# Side-chain swaps in an antibody Fv against a Cytophagales association domain

The starting antibody covered a surface of helices, strands and loops, where aromatic and aliphatic side chains lay among a few charged ones. This surface belonged to a calcium/calmodulin-dependent protein kinase II association-domain protein from Cytophagales.

Target: MKIVLLGVAVWLGTVTGSLAQSDQEAIKQVLRDETEGFFKRDKARWAGAWAHKPYVHFAANLYGGDFMLIKGWNNLEKQFANQFKSSKLTDKVTVQNANYTIHQNGSMAFVTYDQTLLDSHGKTTSKESRVLEKLDGRWKIINVVALTNLKDFGLAQQAK

Starting Fv: VH: EVQLQQSGVELVRAGSSVKMSCKASGYTNIFSQYNWVKQRPGQGLEWIGYNMYVTGSAAYNEKFKGKTTLTVDKSSSTAYMQLRSLTSEDSAVYFCARLDFDGSVLLRAYWGQGTTLTVSS VL: DIQMTQIPSSLSASLGDRVSISCRASQDISNHLNWYQQKPDGTIKLLIYFASHLSSGVPSRFSGSGSGTDYSLTISNLEQEDIATYFCQQLFSAPYTFGGGTKLEIK

Predicted starting complex, target first:
Amino acid sequence: MKIVLLGVAVWLGTVTGSLAQSDQEAIKQVLRDETEGFFKRDKARWAGAWAHKPYVHFAANLYGGDFMLIKGWNNLEKQFANQFKSSKLTDKVTVQNANYTIHQNGSMAFVTYDQTLLDSHGKTTSKESRVLEKLDGRWKIINVVALTNLKDFGLAQQAK
Amino acid sequence: EVQLQQSGVELVRAGSSVKMSCKASGYTNIFSQYNWVKQRPGQGLEWIGYNMYVTGSAAYNEKFKGKTTLTVDKSSSTAYMQLRSLTSEDSAVYFCARLDFDGSVLLRAYWGQGTTLTVSS
Amino acid sequence: DIQMTQIPSSLSASLGDRVSISCRASQDISNHLNWYQQKPDGTIKLLIYFASHLSSGVPSRFSGSGSGTDYSLTISNLEQEDIATYFCQQLFSAPYTFGGGTKLEIK
Repeated sequence: MKIVLLGVAVWLGTVTGSLAQSDQEAIKQVLRDETEGFFKRDKARWAGAWAHKPYVHFAANLYGGDFMLIKGWNNLEKQFANQFKSSKLTDKVTVQNANYTIHQNGSMAFVTYDQTLLDSHGKTTSKESRVLEKLDGRWKIINVVALTNLKDFGLAQQAK
Repeated sequence: EVQLQQSGVELVRAGSSVKMSCKASGYTNIFSQYNWVKQRPGQGLEWIGYNMYVTGSAAYNEKFKGKTTLTVDKSSSTAYMQLRSLTSEDSAVYFCARLDFDGSVLLRAYWGQGTTLTVSS
Repeated sequence: DIQMTQIPSSLSASLGDRVSISCRASQDISNHLNWYQQKPDGTIKLLIYFASHLSSGVPSRFSGSGSGTDYSLTISNLEQEDIATYFCQQLFSAPYTFGGGTKLEIK
């Protein structure tokens, strides 16, 4: 009788203690799901990381010094649709995220981190800024700014 | 597999304009650059410029900036080059070349068959 | 503009030979260099990208090497189908200039 009650109390204590840690790990996992989903051509994993809202925002620099800016989930999904239909890009990409700074305020999180992409051609590094919103108990990305290191491109576009 | 089909031979008078096309078949890559290259008879290759597929924006070799307009139509996967104020110096074969990237990494290049332009004076 | 100097301008060799083509940039291009083959019918294909990476479907007798300003394309065991003009191109800084070309002939 006492042994059964002690076992239940121990279980409740450990479950309660782990919930505060899970927000930071959930946020990091959503950030990995977005990037790994893209490079593995896993549309469901990539799309599941995003809020499907008209106010989402994606910004990145491109090869050659141009910028990509996409507003709204419907536009983002439409622009990226063909990247997920074609699995003929054969190189495997390893994603390494590091040096997280997470500022959470209620249902919003502002995150910066370093990203390294490793493939058969070498590595590419970027500075990542992400905003997430907790919707229906789940963290979702609402803003991405991805700034790839131009030295990793090997193109000196600054004096164009 | 991606293939680039360029428009046919052009015979035009000096002073006019011409618009040639480069239609891509196969899969689409939003990070593609559609480059244009000039080759005069018995000469080397000269880079004209490119369009970014995803943005439609163009970058030009300064030598060609007043001579050419580069555009892309995403709905048909077709890149266009317009040459204006044609002279005999514009008589050449013009190639399109699609550079495919995955993010910042170059993975593939595809070349069209070339479009021959002859400018009669 | 980055000048690309390609040597030799023409090359005469026998079947089975090993030949090398040189491409020198006027500044460091950090391996952002492609090699192209233009067949006598005018068709062009990519052989080598990023100085040393073999493009899909290109025979392994083609190789690229070099760094900084000095690059080379090597063809081992020369075959009849290798009769072509070869071009280098830098993709380090716009305008993305080409070398002058090397016309390869069989003697």

All structures and outcomes reflected a computed view of the interface, not laboratory measurement. HC and LC mark the binder's heavy and light chains, each numbered sequentially rather than by an antibody scheme. Each candidate was built on and compared with the incumbent, the best design so far.

## 1. HC Asn29 to Tyr and LC Leu91 to Arg

HC Asn29 grazed target Gln83 and Leu89, and LC Leu91 grazed target Tyr63 and Leu155. Predicted binding went sharply down, and both swaps were dropped. No reliable pose emerged to show which was responsible.

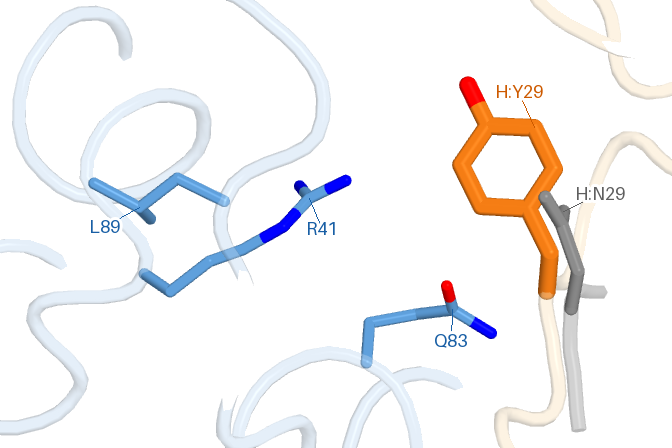
HC Asn29 to Tyr (old side chain gray, new orange) is shown with target Arg41, Gln83 and Leu89 (blue). Throughout, dashed lines are the polar contacts of just the one model drawn; the description keeps to bonds found in a majority of the models.

## 2. HC Tyr27 to Leu and HC Ser57 to Arg

HC Tyr27 rested against target Ser86 and Leu89, while HC Ser57 hydrogen-bonded to target Asp66. The swaps left modelled binding about as it was and were not kept. The leucine met target Lys85 instead, and the arginine touched Asp66 without a salt bridge, apparently an even trade.

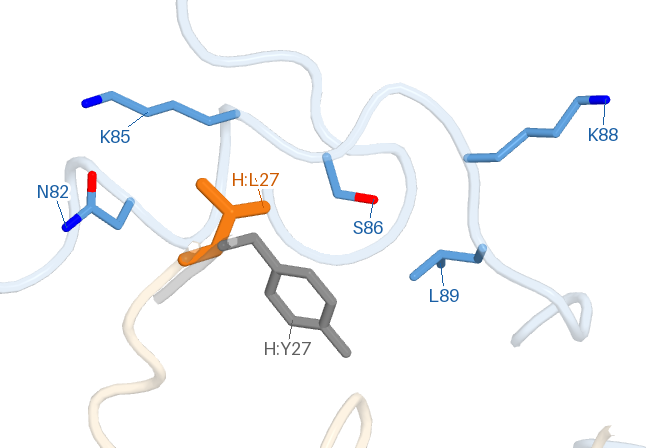
HC Tyr27 to Leu appears with target Lys85, Ser86 and Leu89.

## 3. HC Tyr50 to His

HC Tyr50, in CDR-H2, only brushed target Gly64. The variant showed essentially unchanged predicted binding, and the incumbent stayed. Histidine was equally peripheral. Elsewhere, new packing by LC Phe50 may have offset a hydrogen bond lost by HC Ser104.

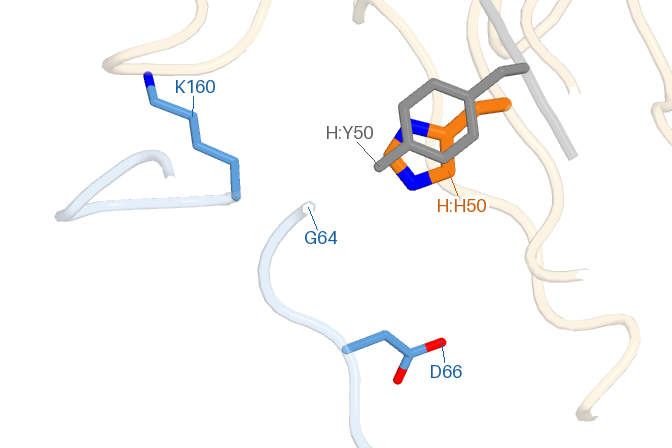
HC Tyr50 to His appears with target Gly64 and Asp66.

## 4. LC Ser93 to Val and LC Tyr96 to Val

In CDR-L3, Ser93 skimmed target Ala156 and Gln157, and Tyr96 skimmed target Gly64 and Leu155. Computationally, this candidate bound comparably to the incumbent and was set aside. LC Val96 settled against target Leu155, probably too small a hydrophobic gain to matter.

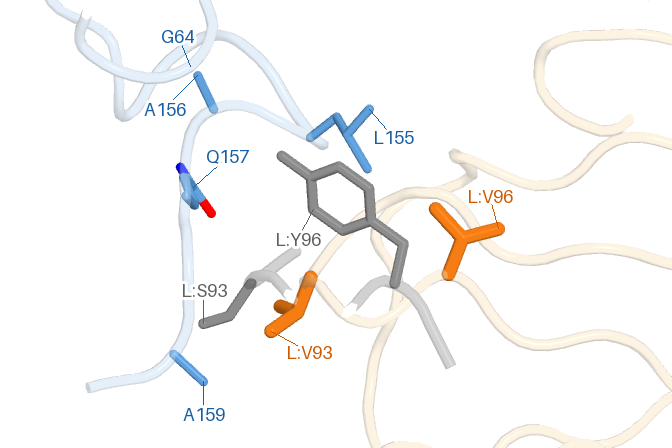
LC Ser93 to Val and Tyr96 to Val appear with target Leu155 and Gln157.

## 5. HC Ser104 to Gln

HC Ser104, in CDR-H3, hydrogen-bonded to target Thr124 and lay against target Phe153. Predicted binding was flat, so serine stayed. In a shifted pose, the longer glutamine bonded to the target Asn61 backbone and met target Thr148, seemingly replacing one polar anchor with another.

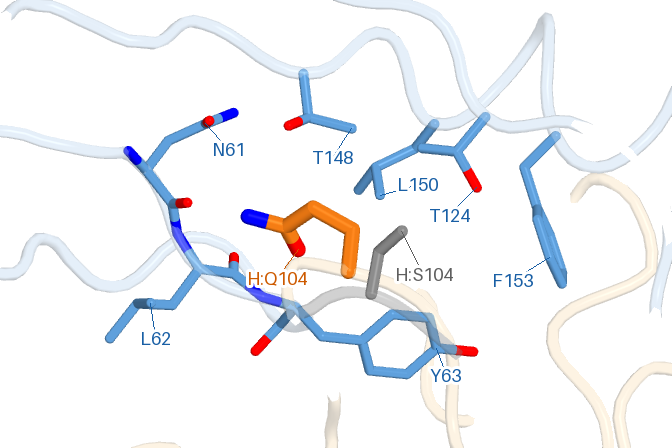
HC Ser104 to Gln appears with target Asn61, Thr124, Thr148 and Phe153.

## 6. HC Phe101 to Tyr and LC Leu91 to Ile

HC Phe101 leaned on target Tyr63, while LC Leu91 lightly touched target Tyr63 and Leu155. The pair left computed binding much the same and was not adopted. HC Tyr101 kept the aromatic contact and added target Leu155, and LC Ile91 formed a backbone hydrogen bond with target Ala156. These added contacts did not explain the flat result.

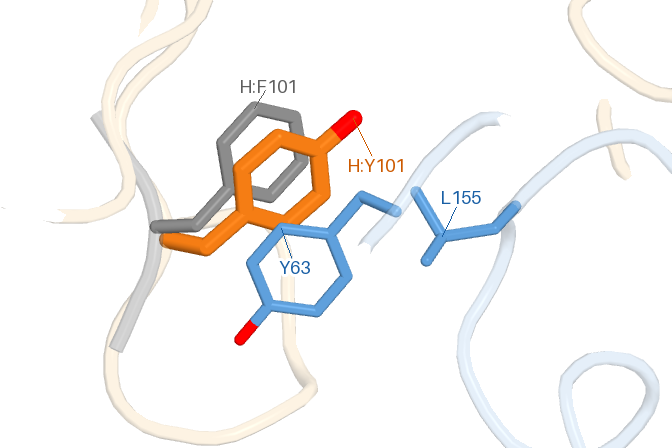
HC Phe101 to Tyr appears with target Tyr63 and Leu155.

## 7. HC Ala59 to Tyr and LC His53 to Gln

HC Ala59 had no lasting target contact, whereas LC His53 sat against target His121. The variant showed poorer predicted binding and was discarded. Its pose was uncertain. Losing the ring beside His121 may have hurt, but so may the bulky tyrosine.

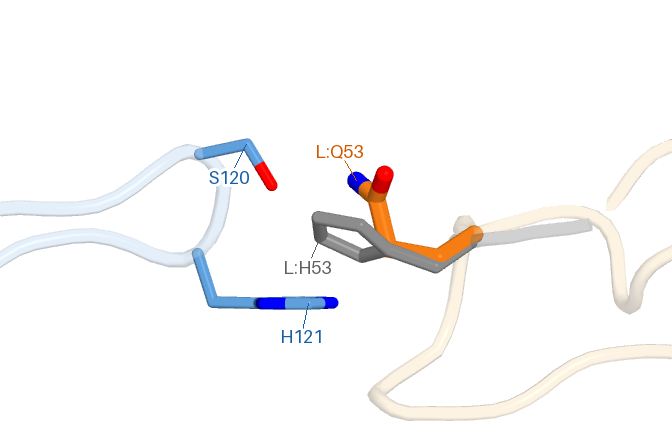
LC His53 to Gln, laid onto the earlier pose, appears with target Ser120 and His121.

## 8. LC Ser52 to Arg and LC Ala94 to Arg

Neither small residue, in CDR-L2 and CDR-L3 respectively, consistently reached the target. In the model, this candidate bound more favorably than the incumbent and replaced it. LC Arg94 formed a salt bridge with target Asp66, while LC Arg52 had no stable partner. A long cation reaching that acidic strand residue was a plausible cause, although neither swap was tested alone.

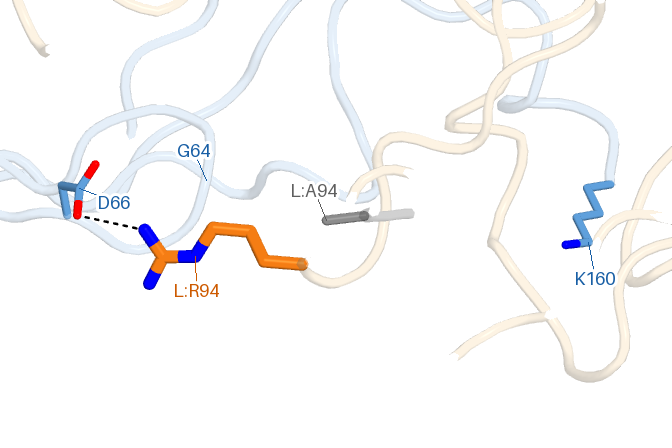
LC Ala94 to Arg appears with target Gly64 and Asp66.

## 9. LC His53 to Phe

LC His53 now contacted target His121 and Leu155 and hydrogen-bonded to the target Gly154 backbone. Predicted binding went up by a large margin, and the swap was carried forward. Phenylalanine gave up that bond and lay against target His121 and Ala156. Elsewhere, HC Tyr27 gained a hydrogen bond to target Gln83, as did HC Ser104 and Val105 to target Asp119. A nonpolar ring may have fitted better between the target loops, helping the heavy chain settle.

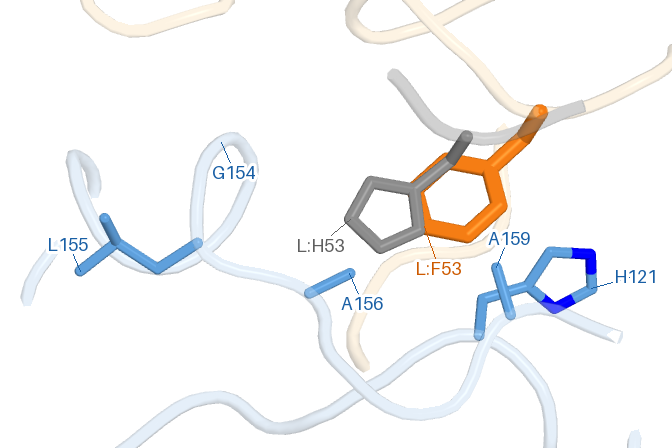
LC His53 to Phe appears with target His121, Gly154 and Ala156.

## 10. HC Phe101 to Tyr and HC Leu107 to Phe

In CDR-H3, Phe101 still leaned on target Tyr63, and Leu107 now lacked a regular partner. The swaps weakened predicted binding and were rejected. Neither position changed partners, but HC Val105 lost target Gly122 and Lys123, and LC Asn31 lost its bond to target Gly154. Extra bulk may have displaced the loop.

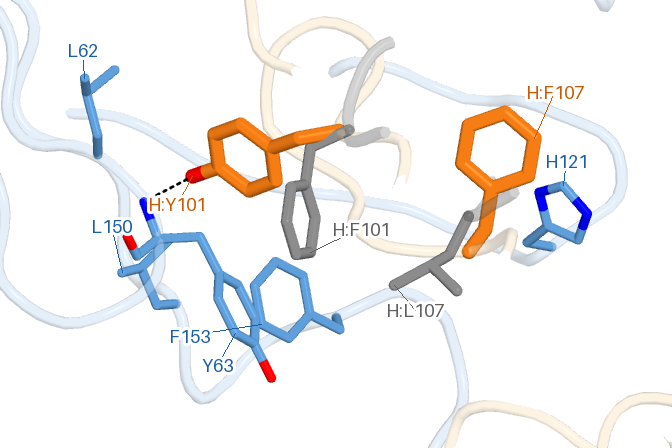
HC Phe101 to Tyr and Leu107 to Phe appear with target Tyr63 and His121.

## 11. HC Thr28 to Ile and HC Met52 to Asn

HC Thr28 touched target Asn82 on a helix, and HC Met52 lay across target Leu62 and Asp66. The variant showed better predicted binding and became the incumbent. Isoleucine kept the helix contact, while asparagine hydrogen-bonded to Asp66. LC His32 and Phe92 also gained bonds to target Lys151. An amide probably suited the carboxylate better than methionine had, though the two swaps' contributions were not separated.

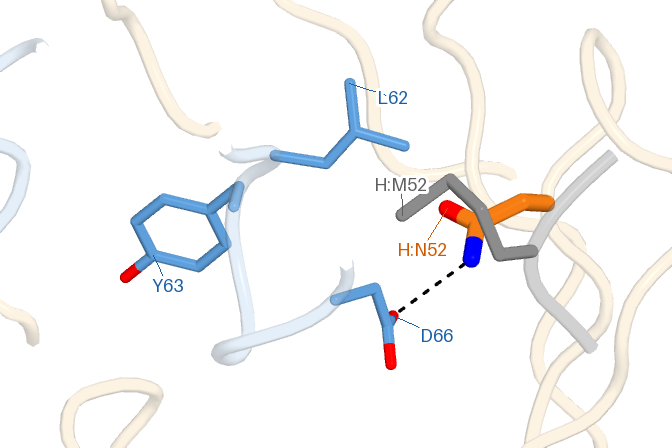
HC Met52 to Asn appears with target Leu62 and Asp66.

## 12. HC Leu106 to Tyr and LC Tyr96 to Trp

HC Leu106 rested on target His121, and LC Tyr96 grazed target Tyr63 and Gly64. Computationally, this candidate bound about as well as the incumbent, which stayed. The new tyrosine retained His121, and tryptophan pressed more fully on Tyr63 and Gly64. Losing both light-chain bonds to target Lys151 may have cancelled that gain.

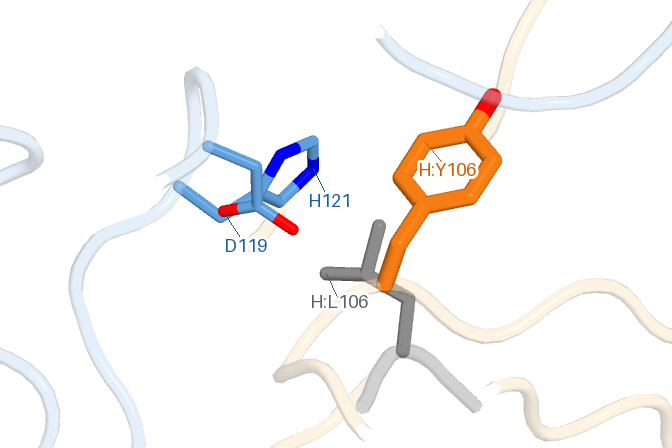
HC Leu106 to Tyr appears with target Asp119 and His121.

## 13. HC Leu106 to Tyr and HC Leu107 to Phe

Of these CDR-H3 neighbors, only Leu106 held a target contact, with His121. Predicted binding went down, and both leucines were retained. HC Tyr106 added a backbone hydrogen bond to target Asp119, but HC Phe107 found no partner. Ring contacts with target Phe80, His121 and Phe153 were lost elsewhere, suggesting that the bulkier loop disturbed the wider fit.

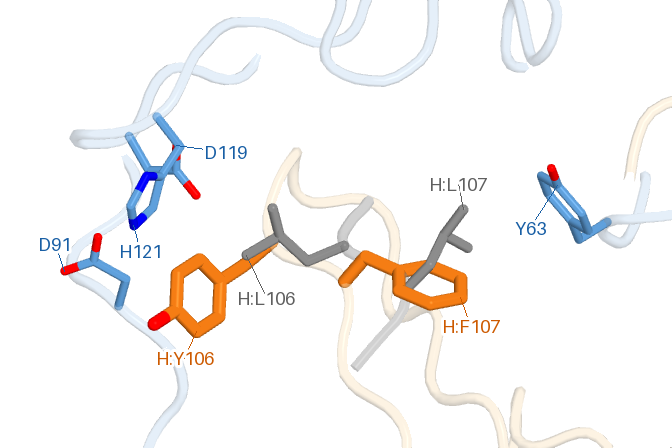
HC Leu106 to Tyr and Leu107 to Phe appear with target Asp119 and His121.

## 14. HC Tyr34 to Phe and HC Arg108 to Ala

HC Tyr34 made no persistent target contact, and HC Arg108 scarcely reached target Thr90. The swaps greatly weakened modelled binding and were dropped. Neither new residue engaged the target, yet the pose moved and HC Phe31 lost target Phe80. One or both original side chains may have supported the binder's loop shapes.

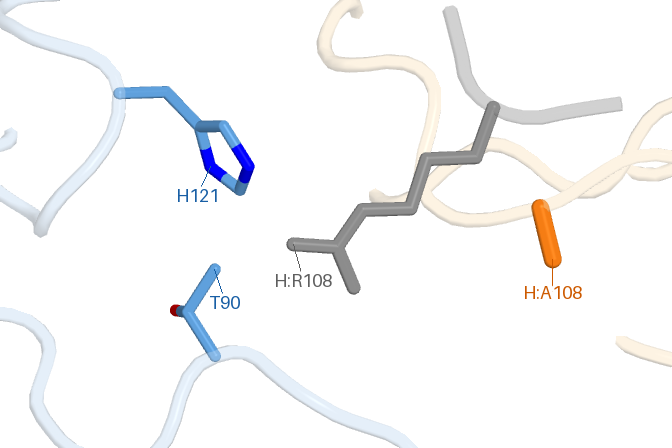
HC Arg108 to Ala appears with target Thr90 and His121.

## 15. HC Leu107 to Phe and LC Arg52 to Lys

HC Leu107 remained unengaged, but LC Arg52 by now lay along target Leu155 and Gln158 and bonded to the target Ala156 backbone. The variant showed poorer computed binding and was rejected. Lysine kept only Gln158, perhaps for want of arginine's broad hydrogen-bonding group. However, HC Phe107, again without a partner, had accompanied a decline in every pairing and could also have been responsible.

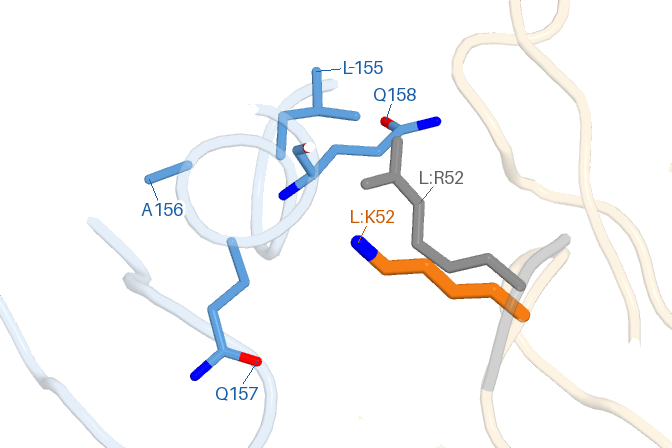
LC Arg52 to Lys appears with target Leu155, Ala156 and Gln158.

## 16. HC Val105 to Pro

HC Val105, in CDR-H3, sat against target Phe153. The proline candidate was predicted to bind comparably to the incumbent and was not kept. Its ring instead met target Leu117, Asp119 and Gly122 through Thr124. Both light-chain bonds to target Lys151 disappeared, possibly offsetting the broader packing.

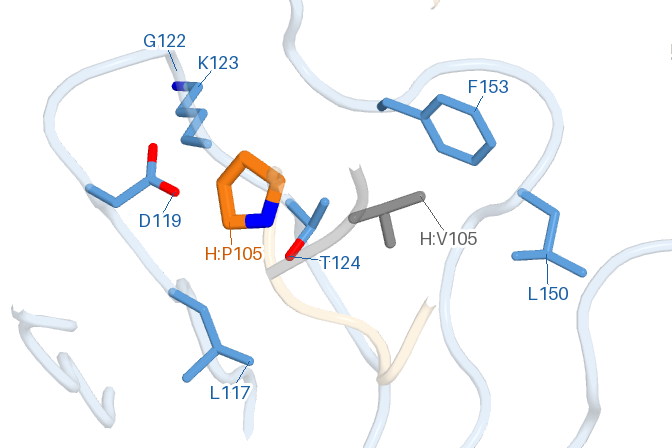
HC Val105 to Pro appears with target Leu117, Asp119, Thr124 and Phe153.

## The best design and what the target favored

Candidate 11 was the best overall, with far better predicted binding than the start. It carried HC Thr28 to Ile, HC Met52 to Asn, LC Ser52 to Arg, LC His53 to Phe and LC Ala94 to Arg.

Final Fv: VH: EVQLQQSGVELVRAGSSVKMSCKASGYINIFSQYNWVKQRPGQGLEWIGYNNYVTGSAAYNEKFKGKTTLTVDKSSSTAYMQLRSLTSEDSAVYFCARLDFDGSVLLRAYWGQGTTLTVSS VL: DIQMTQIPSSLSASLGDRVSISCRASQDISNHLNWYQQKPDGTIKLLIYFARFLSSGVPSRFSGSGSGTDYSLTISNLEQEDIATYFCQQLFSRPYTFGGGTKLEIK

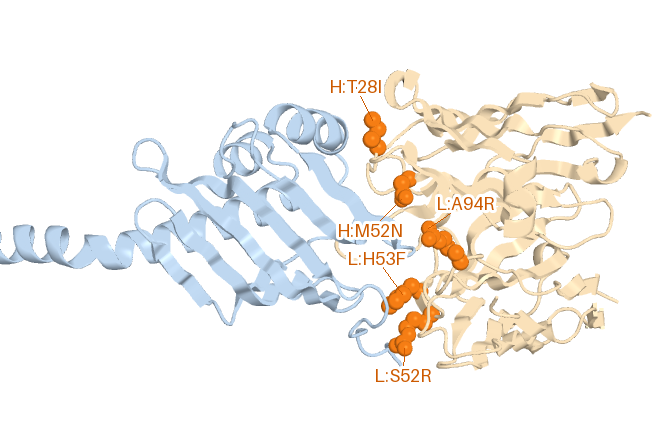
The final complex is shown with the target pale blue, the binder pale orange and the changed side chains as orange spheres.

The predictions favored rings and other hydrophobic side chains over the target's nonpolar patches. HC Phe31 covered target Phe38, Leu62, Met68 and Phe80, while HC Phe101, LC His32 and LC Leu91 surrounded target Tyr63. Target His121 was met by HC Leu106, LC Tyr49 and LC Phe53, the last being the only swap to improve predicted binding on its own.

Around target Asp66, the favored partners were hydrogen-bond donors and a positive charge, supplied by HC Tyr50, HC Asn52 and LC Arg94. The target's C-terminal loop took hydrogen bonds from LC His32, Phe92 and Arg52.

The predictions disfavored pairs that placed phenylalanine at HC 107 or glutamine at LC 53. The largest losses came from combining HC Tyr29 with LC Arg91, and HC Phe34 with HC Ala108, so residues with little target contact were not necessarily free to change. Extra local packing brought no clear predicted benefit where hydrogen bonds elsewhere were given up for it.